# Antibody mutations against the ARAP2 PH domain

The target is a PH domain of human Arf-GAP with Rho-GAP domain, ANK repeat and PH domain-containing protein 2 (ARAP2).

Target sequence (residues written without a prefix): KKVKSGWLDKLSPQGKRMFQKRWVKFDGLSISYYNNEKEMYSKGIIPLSAISTVRVQGDNKFEVVTTQRTFVFRVEKEEERNDWISILLNALK

Starting Fv (heavy chain H: and light chain L:, each numbered sequentially): VH: QVQLVQSGAEVKKPGASVKVSCKASGYSEDYNNTHWVRQAPGQGLEWMGYINPEDGELKYNEKFKGKATMTSDTSASTAYMELSSLRSDDTAVYYCARDVDDDGQFEYYWGQGTTVTVSS VL: DIVMTQSPSTLSASVGDRVTITCKASQSVILLLAWYQQKPGKAPKLLISDRNTLTSGVPSRFSGSGSGTEFTLTISSLQPDDFATYFCQQHWSFPFTFGQGTKLEIK

Structure prediction before any mutation:
Amino acid sequence: KKVKSGWLDKLSPQGKRMFQKRWVKFDGLSISYYNNEKEMYSKGIIPLSAISTVRVQGDNKFEVVTTQRTFVFRVEKEEERNDWISILLNALK
Amino acid sequence: QVQLVQSGAEVKKPGASVKVSCKASGYSEDYNNTHWVRQAPGQGLEWMGYINPEDGELKYNEKFKGKATMTSDTSASTAYMELSSLRSDDTAVYYCARDVDDDGQFEYYWGQGTTVTVSS
Amino acid sequence: DIVMTQSPSTLSASVGDRVTITCKASQSVILLLAWYQQKPGKAPKLLISDRNTLTSGVPSRFSGSGSGTEFTLTISSLQPDDFATYFCQQHWSFPFTFGQGTKLEIK
């Protein structure tokens, strides 16, 4: 079972659409995001069961599509973006 | 329900340019790309690129860089694609398509196509 | 660029037949493959996304399968409305590329 964590930029909700740095963890069942690696409580959680799909976007971004909203994440390298997408899509199988 | 309506057919001479429009009506509230796809007569489909009208992000298929210029006007809910220095092999139907998140189902809504004919 | 190769290029079949169309990618696209139907003079219509997710309103006789480099579209019992040209498209790597198409004709 693959897991992954790292610093990602996450696009803020509706309104002023700005990327915010988040420590993001995928534990095989959900994506959780935090202000930093040491926080005990997440700022938000995206259960795998809520995810319809994961999409490639330009500028090293990817989308996590859910019934409630689409989350947009960005990383520094295309290879890292592809690794996040691969892990999530394989878990959605 | 999203509808995409494209500008009408164009007949052009070699060397001219043409600007195709794609107006969206209905919902337009999500972070969605407008894609352009061409289909030459009797041929398959070619993805040309996309523009995101919200942040202006552009992604071009390298094959069409320098030939196509994609822009948008968010106040008019309209995307544009301009083809420059037209040649006869630019004759094709040009489609716009918009990826839309509809209740957690990812959908592509297509315009009706714009036929561009380049002849001397 | 990822080259998408469909087989067959043309397929003749009768109403009621089970039909399969194959799409092969030059490198892995994981699960990010879509199938489109196009009738003459019309825009393409999305049938299936993410290899096996049926678009709303598409009849359940359409199904998709595969992963990595090889994918299939299946029509379990062919209907008169299904005679059209079918395209696969990968949406894993830019530029997004289509297969060359499969024309499904009435026998």

All structures and changes in binding described here are computed predictions, not measurements.

## The heavy-chain loops and CDR-L2

H:E54, in CDR-H2, only grazes the target's loop residue R17. What does H:E54Y do to binding?

Prediction: The candidate is predicted to bind far more weakly than the starting design, which remains the running best. No reliable binding mode emerges. The mutation removes a negative charge near an arginine, but so faint a contact does not explain so large a change.

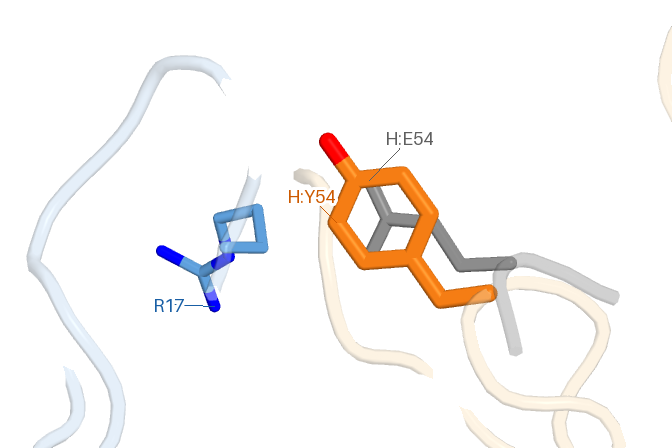
H:E54Y beside R17, with the old side chain in gray, the new one in orange and the target in blue. Dashes in these pictures mark polar contacts in a single prediction; some don't hold up in repeat predictions, and the text doesn't count them.

In CDR-H3, H:G104 hydrogen-bonds to S52 through its backbone, while H:D99 has no consistent target contact. Nor does L:N52 in CDR-L2. How does H:D99Y + H:G104L + L:N52S fare?

Prediction: Predicted affinity decreases sharply, and the mutations are dropped. The antibody cannot be placed on the target with confidence. Added bulk might reshape CDR-H3, but this candidate cannot show which mutation is responsible.

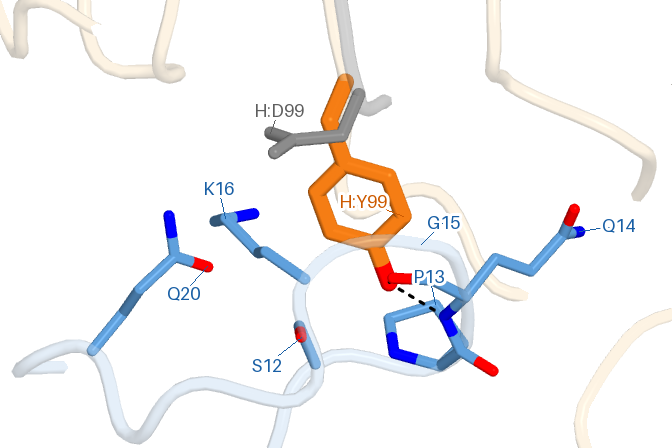
H:D99Y with the two binders superimposed, showing target residues S12 through K16 and Q20.

H:E29 lies in CDR-H1 and makes no lasting contact with the target. What follows from H:E29F?

Prediction: This mutation is predicted to be strongly deleterious and is not kept. The geometry of the complex becomes uncertain. Since the glutamate has no steady partner on the target to lose, the contacts offer no explanation.

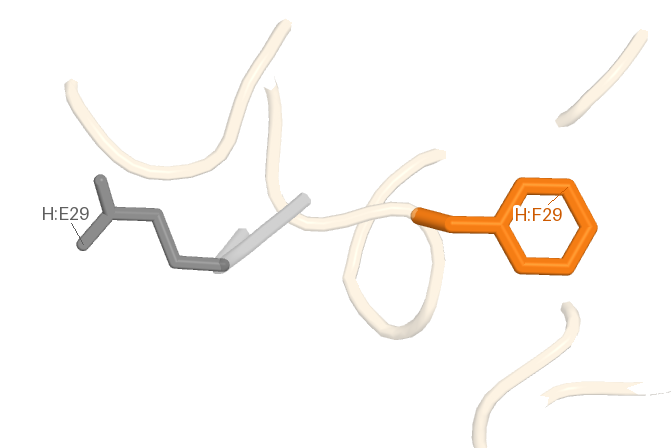
H:E29F with the two binders superimposed and no target residue near enough to draw.

H:N52 in CDR-H2 brushes Q57, H:F106 in CDR-H3 rests against R55, and L:T53 in CDR-L2 has no regular target partner. What is the effect of H:N52D + H:F106L + L:T53R?

Prediction: The combination is expected to reduce affinity greatly, so the starting design stays. There is no dependable structure to inspect, and the effects of the new charges cannot be separated from that of removing the aromatic ring.

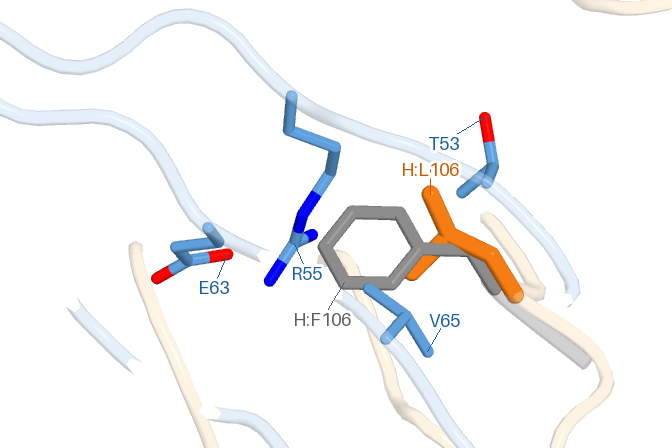
H:F106L with target residues T53, R55, E63 and V65.

## The strand around V65

H:D101, in CDR-H3, forms a hydrogen bond with T70 on a target strand. How does the complex respond to H:D101Y?

Prediction: The candidate is predicted to bind far more tightly and becomes the running best. The tyrosine lies against V65, T66 and T67 and hydrogen-bonds to the T67 backbone. Elsewhere, H:E57 gains a hydrogen bond to the G58 backbone, and H:Y31 trades its bond to K61 for contact with E63. A larger, less polar side chain probably covers the nonpolar surface of V65 better than aspartate can.

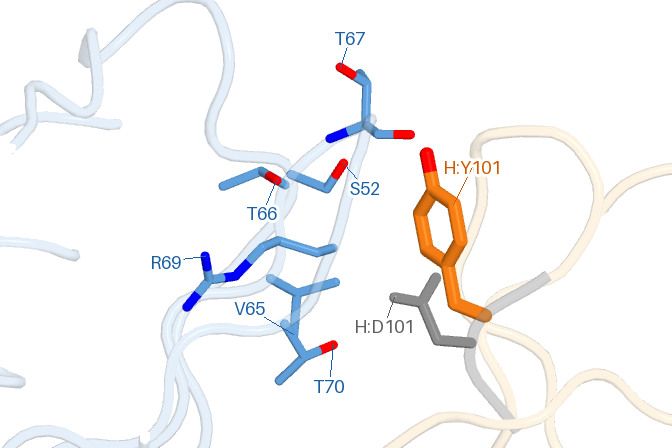
H:D101Y among target residues S52, V65, T66, T67, R69 and T70.

H:Y101 now covers V65 through T67, L:L31 in CDR-L1 touches L89 and K93, and L:F94 in CDR-L3 lies along V56, Q57 and G58. What happens with H:Y101G + L:L31M + L:F94T?

Prediction: These mutations are predicted to destabilize the complex severely and are discarded. No trustworthy arrangement of the partners is found. Stripping aromatic rings from separate patches plausibly costs much of the packing, and glycine may also loosen CDR-H3.

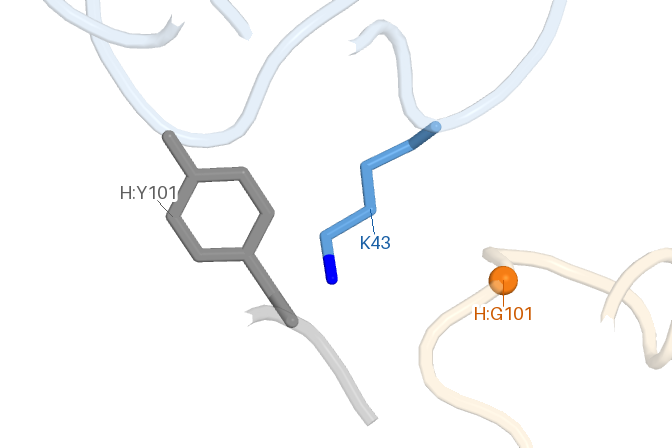
H:Y101G with the two binders superimposed, showing target residue K43.

## The stretch from V56 to K61, and R17

What does L:F94L do alone, replacing the ring that lies along V56, Q57 and G58?

Prediction: It is predicted to be roughly neutral, and the running best keeps phenylalanine. Leucine only skims G58, and the contacts of L:I30 with S86, L:L31 with L89 and H:E57 with the D59 backbone are lost. Meanwhile H:K59 reaches G58, H:Y31 meets T70, and the H:D30 backbone hydrogen-bonds to R17. These gains may offset the losses.

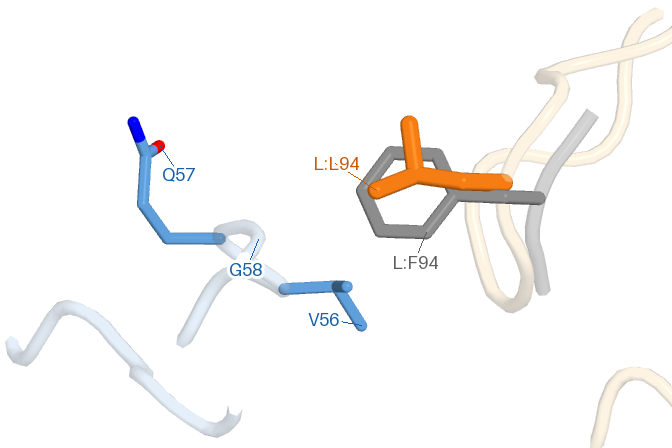
L:F94L next to target residues V56, Q57 and G58.

H:E57 in CDR-H2 forms a salt bridge with K61 and hydrogen-bonds to Q57 and the backbone of G58 and D59. H:F106 leans on R55, and L:L31 on L89 and K93. Where does H:E57I + H:F106E + L:L31Q lead?

Prediction: Predicted affinity decreases steeply, leaving the running best unchanged. The binding mode is unresolved. Isoleucine's side chain can make none of the glutamate's polar interactions, a plausible cost, though the other mutations may contribute.

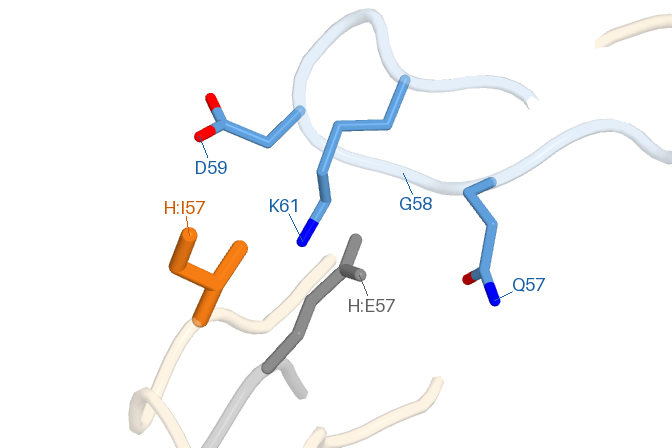
H:E57I with target residues Q57, G58, D59 and K61.

In the running best, which carries H:D101Y, H:E54 sits against R17 and forms a salt bridge with it. What does H:E54Y do in this setting?

Prediction: Here the mutation is expected to enhance affinity, and it is carried forward. The tyrosine has no persistent target contact, while L:H91 gains a hydrogen bond to R55 and H:Y31 leaves E63. These shifts do not clearly explain the gain. The same mutation is predicted to be strongly deleterious in the starting design, so its effect appears to depend on the rest of the interface.

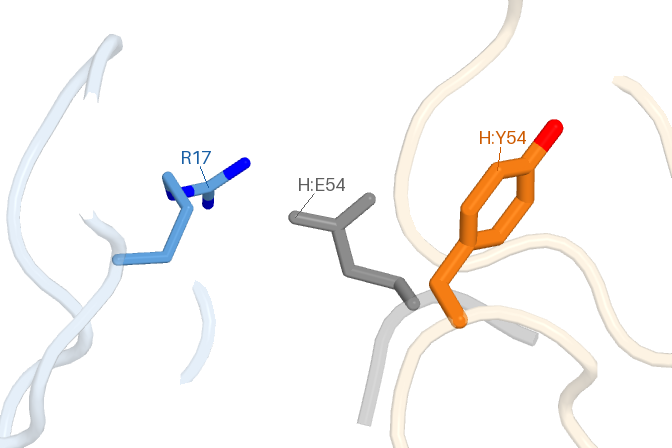
H:E54Y and target residue R17.

H:E57 still pairs with K61 and bonds to the backbone of G58 and D59, H:F106 contacts R55, and L:L31 contacts L89 and K93. How does H:E57Q + H:F106W + L:L31A compare?

Prediction: The candidate is predicted to bind much more weakly and is set aside. Its position on the target is uncertain. Glutamine lacks the charge for a salt bridge, tryptophan may crowd R55, and alanine has less reach toward L89. Any of these could matter.

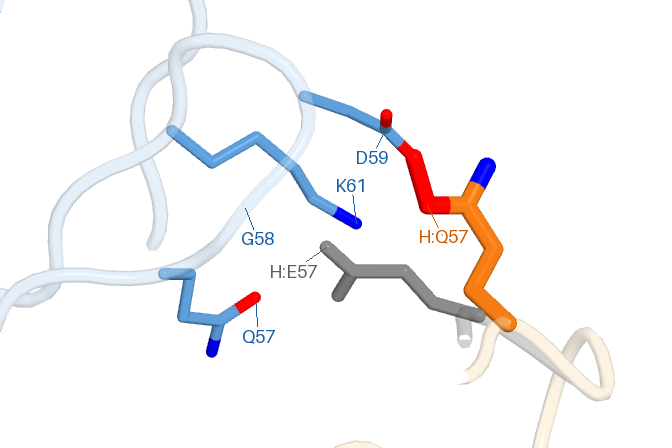
H:E57Q with target residues Q57, G58, D59 and K61.

## R55 and the neighboring helix

L:W92, in CDR-L3, nestles against the strand residue V56 and the helix residues N82 and I85. What comes of L:W92F?

Prediction: The mutation is predicted to destabilize the complex, so tryptophan stays. Phenylalanine touches L89 in place of the former partners. R55 switches from L:D50 and L:H91 to H:D99, and H:E57 loses its bond to the D59 backbone while sitting near that residue's like charge. The larger indole ring is probably better able to span strand and helix.

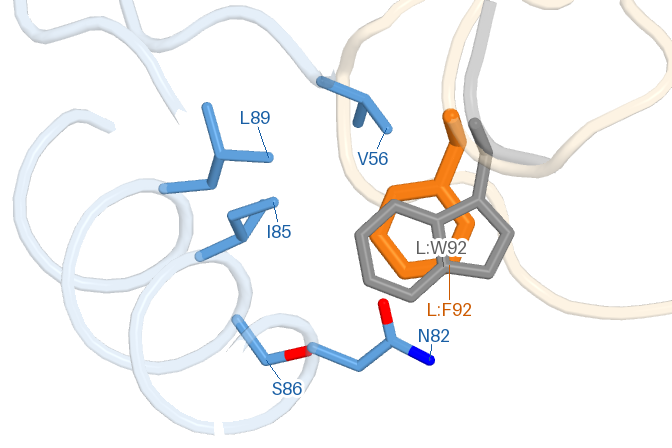
L:W92F among target residues V56, N82, I85, S86 and L89.

H:N32 in CDR-H1 has no stable target contact, H:Y101 now rests on R55 and V65, and H:F106 also meets R55. What is the result of H:N32R + H:Y101I + H:F106L?

Prediction: Together they are predicted to be beneficial, and all three enter the running best. H:R32 forms a salt bridge with E63, although it lies near the like charge of R55. H:I101 keeps the contact with V65, and H:L106 that with R55. R55 exchanges L:D50 and L:H91 for H:D99 and H:Y108, and H:E57 loses its bond to the D59 backbone. The new charge pair may help while the smaller hydrophobic residues preserve enough packing, but no single mutation can take the credit.

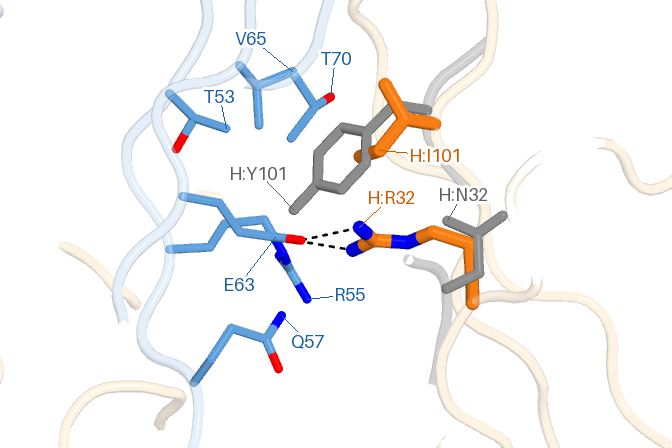
H:Y101I and H:N32R with target residues T53, R55, Q57, E63, V65 and T70.

L:H91, in CDR-L3, now makes only a glancing contact with V56. How does L:H91Q affect binding?

Prediction: Predicted affinity increases slightly, making this candidate the running best. Glutamine hydrogen-bonds to R55, which regains its salt bridge with L:D50, releases H:D99 and H:Y108, and is no longer close to H:R32. H:Y31 also comes to rest on R17. The flexible amide may help hold R55 toward the light chain, easing repulsion between the arginines.

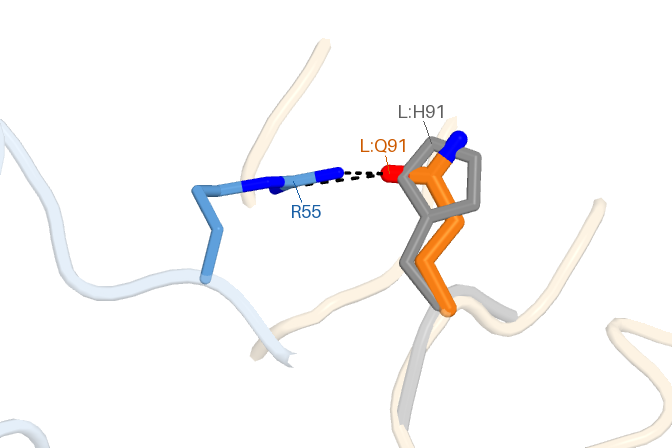
L:H91Q beside target residue R55.

## Around R17, L89 and S52

H:Y31, in CDR-H1, lies against R17. What changes with H:Y31D?

Prediction: Predicted affinity stays about level, and the tyrosine is retained. Aspartate forms a salt bridge with R17, apparently an even trade for the ring's packing, perhaps because water competes for both charges.

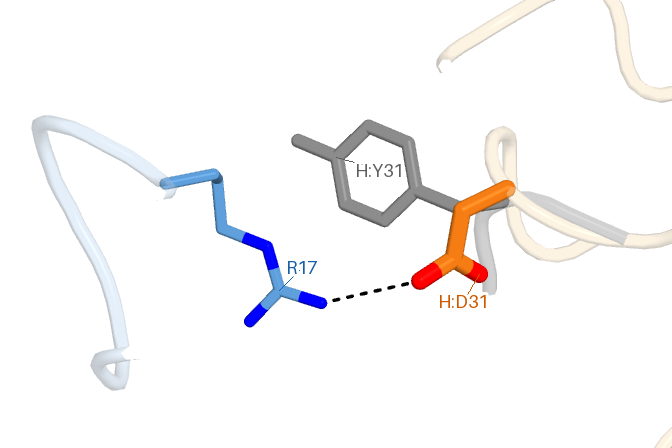
H:Y31D beside target residue R17.

L:L31, in CDR-L1, touches L89 on the target helix. How does L:L31M fare by itself?

Prediction: The candidate is predicted to bind about as tightly as the running best and is not adopted. Methionine keeps L89 and reaches K93. H:Y50 gains a hydrogen bond to Q57 and H:Y54 to the G15 backbone, while H:Y31 leaves R17 and H:E57 draws back from D59. Either hydrophobic side chain seems adequate here.

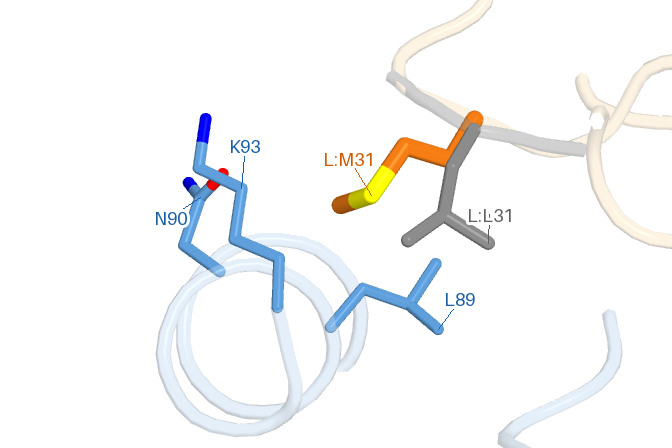
L:L31M with target residues L89, N90 and K93.

The backbone of H:G104, in CDR-H3, hydrogen-bonds to S52. What does H:G104L do on its own?

Prediction: The mutation is predicted to be essentially neutral, so glycine remains. Leucine preserves the bond and adds contact with T67. H:D30 pairs with R17, H:Y31 meets L11, and H:E57 eases away from D59. A bond made through the backbone probably leaves some freedom in the side chain.

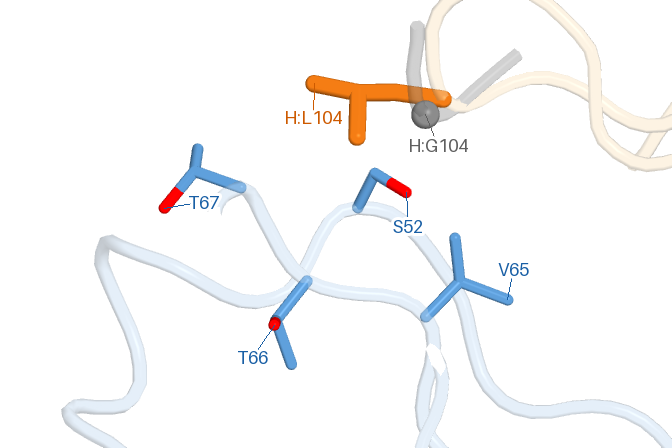
H:G104L with target residues S52, V65, T66 and T67.

## The whole interface

The overall best design differs from the start by H:N32R + H:E54Y + H:D101I + H:F106L + L:H91Q. It is predicted to bind far more tightly, and its interface is modelled with confidence.

Final sequence: VH: QVQLVQSGAEVKKPGASVKVSCKASGYSEDYRNTHWVRQAPGQGLEWMGYINPYDGELKYNEKFKGKATMTSDTSASTAYMELSSLRSDDTAVYYCARDVIDDGQLEYYWGQGTTVTVSS VL: DIVMTQSPSTLSASVGDRVTITCKASQSVILLLAWYQQKPGKAPKLLISDRNTLTSGVPSRFSGSGSGTEFTLTISSLQPDDFATYFCQQQWSFPFTFGQGTKLEIK

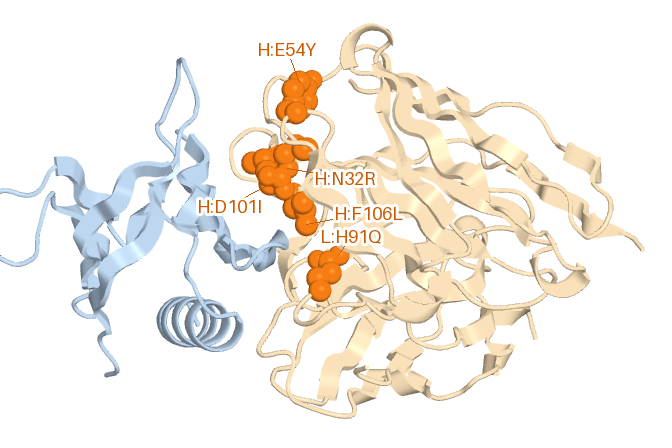
The final complex, with the target in pale blue, the binder in pale orange and the side chains that differ from the start as orange spheres.

The predictions favor a binder that covers the target's nonpolar patches and complements the charges between them. H:101 calls for a sizeable side chain that packs against V65, whether tyrosine or, alongside H:R32 and H:L106, isoleucine. Tryptophan is preferred at L:92 to span V56, N82 and I85, while hydrophobic residues at L:30 through L:32 cover L89.

Among polar contacts, the favored design holds R55 with acidic L:D50 and the amide of L:Q91, meets K61 with acidic H:D55 and H:E57, and places basic H:R32 opposite E63. Tyrosine at H:54 is favored only once H:D101 has been replaced. H:31, H:104, L:31 and L:94 tolerate the single substitutions tried, without a clear predicted gain.

The predictions argue against a smaller ring at L:92 and, at least in the starting design, phenylalanine at H:29. They also suggest avoiding glycine at H:101 and loss of the charge at H:57, although those warnings come only from combined mutations.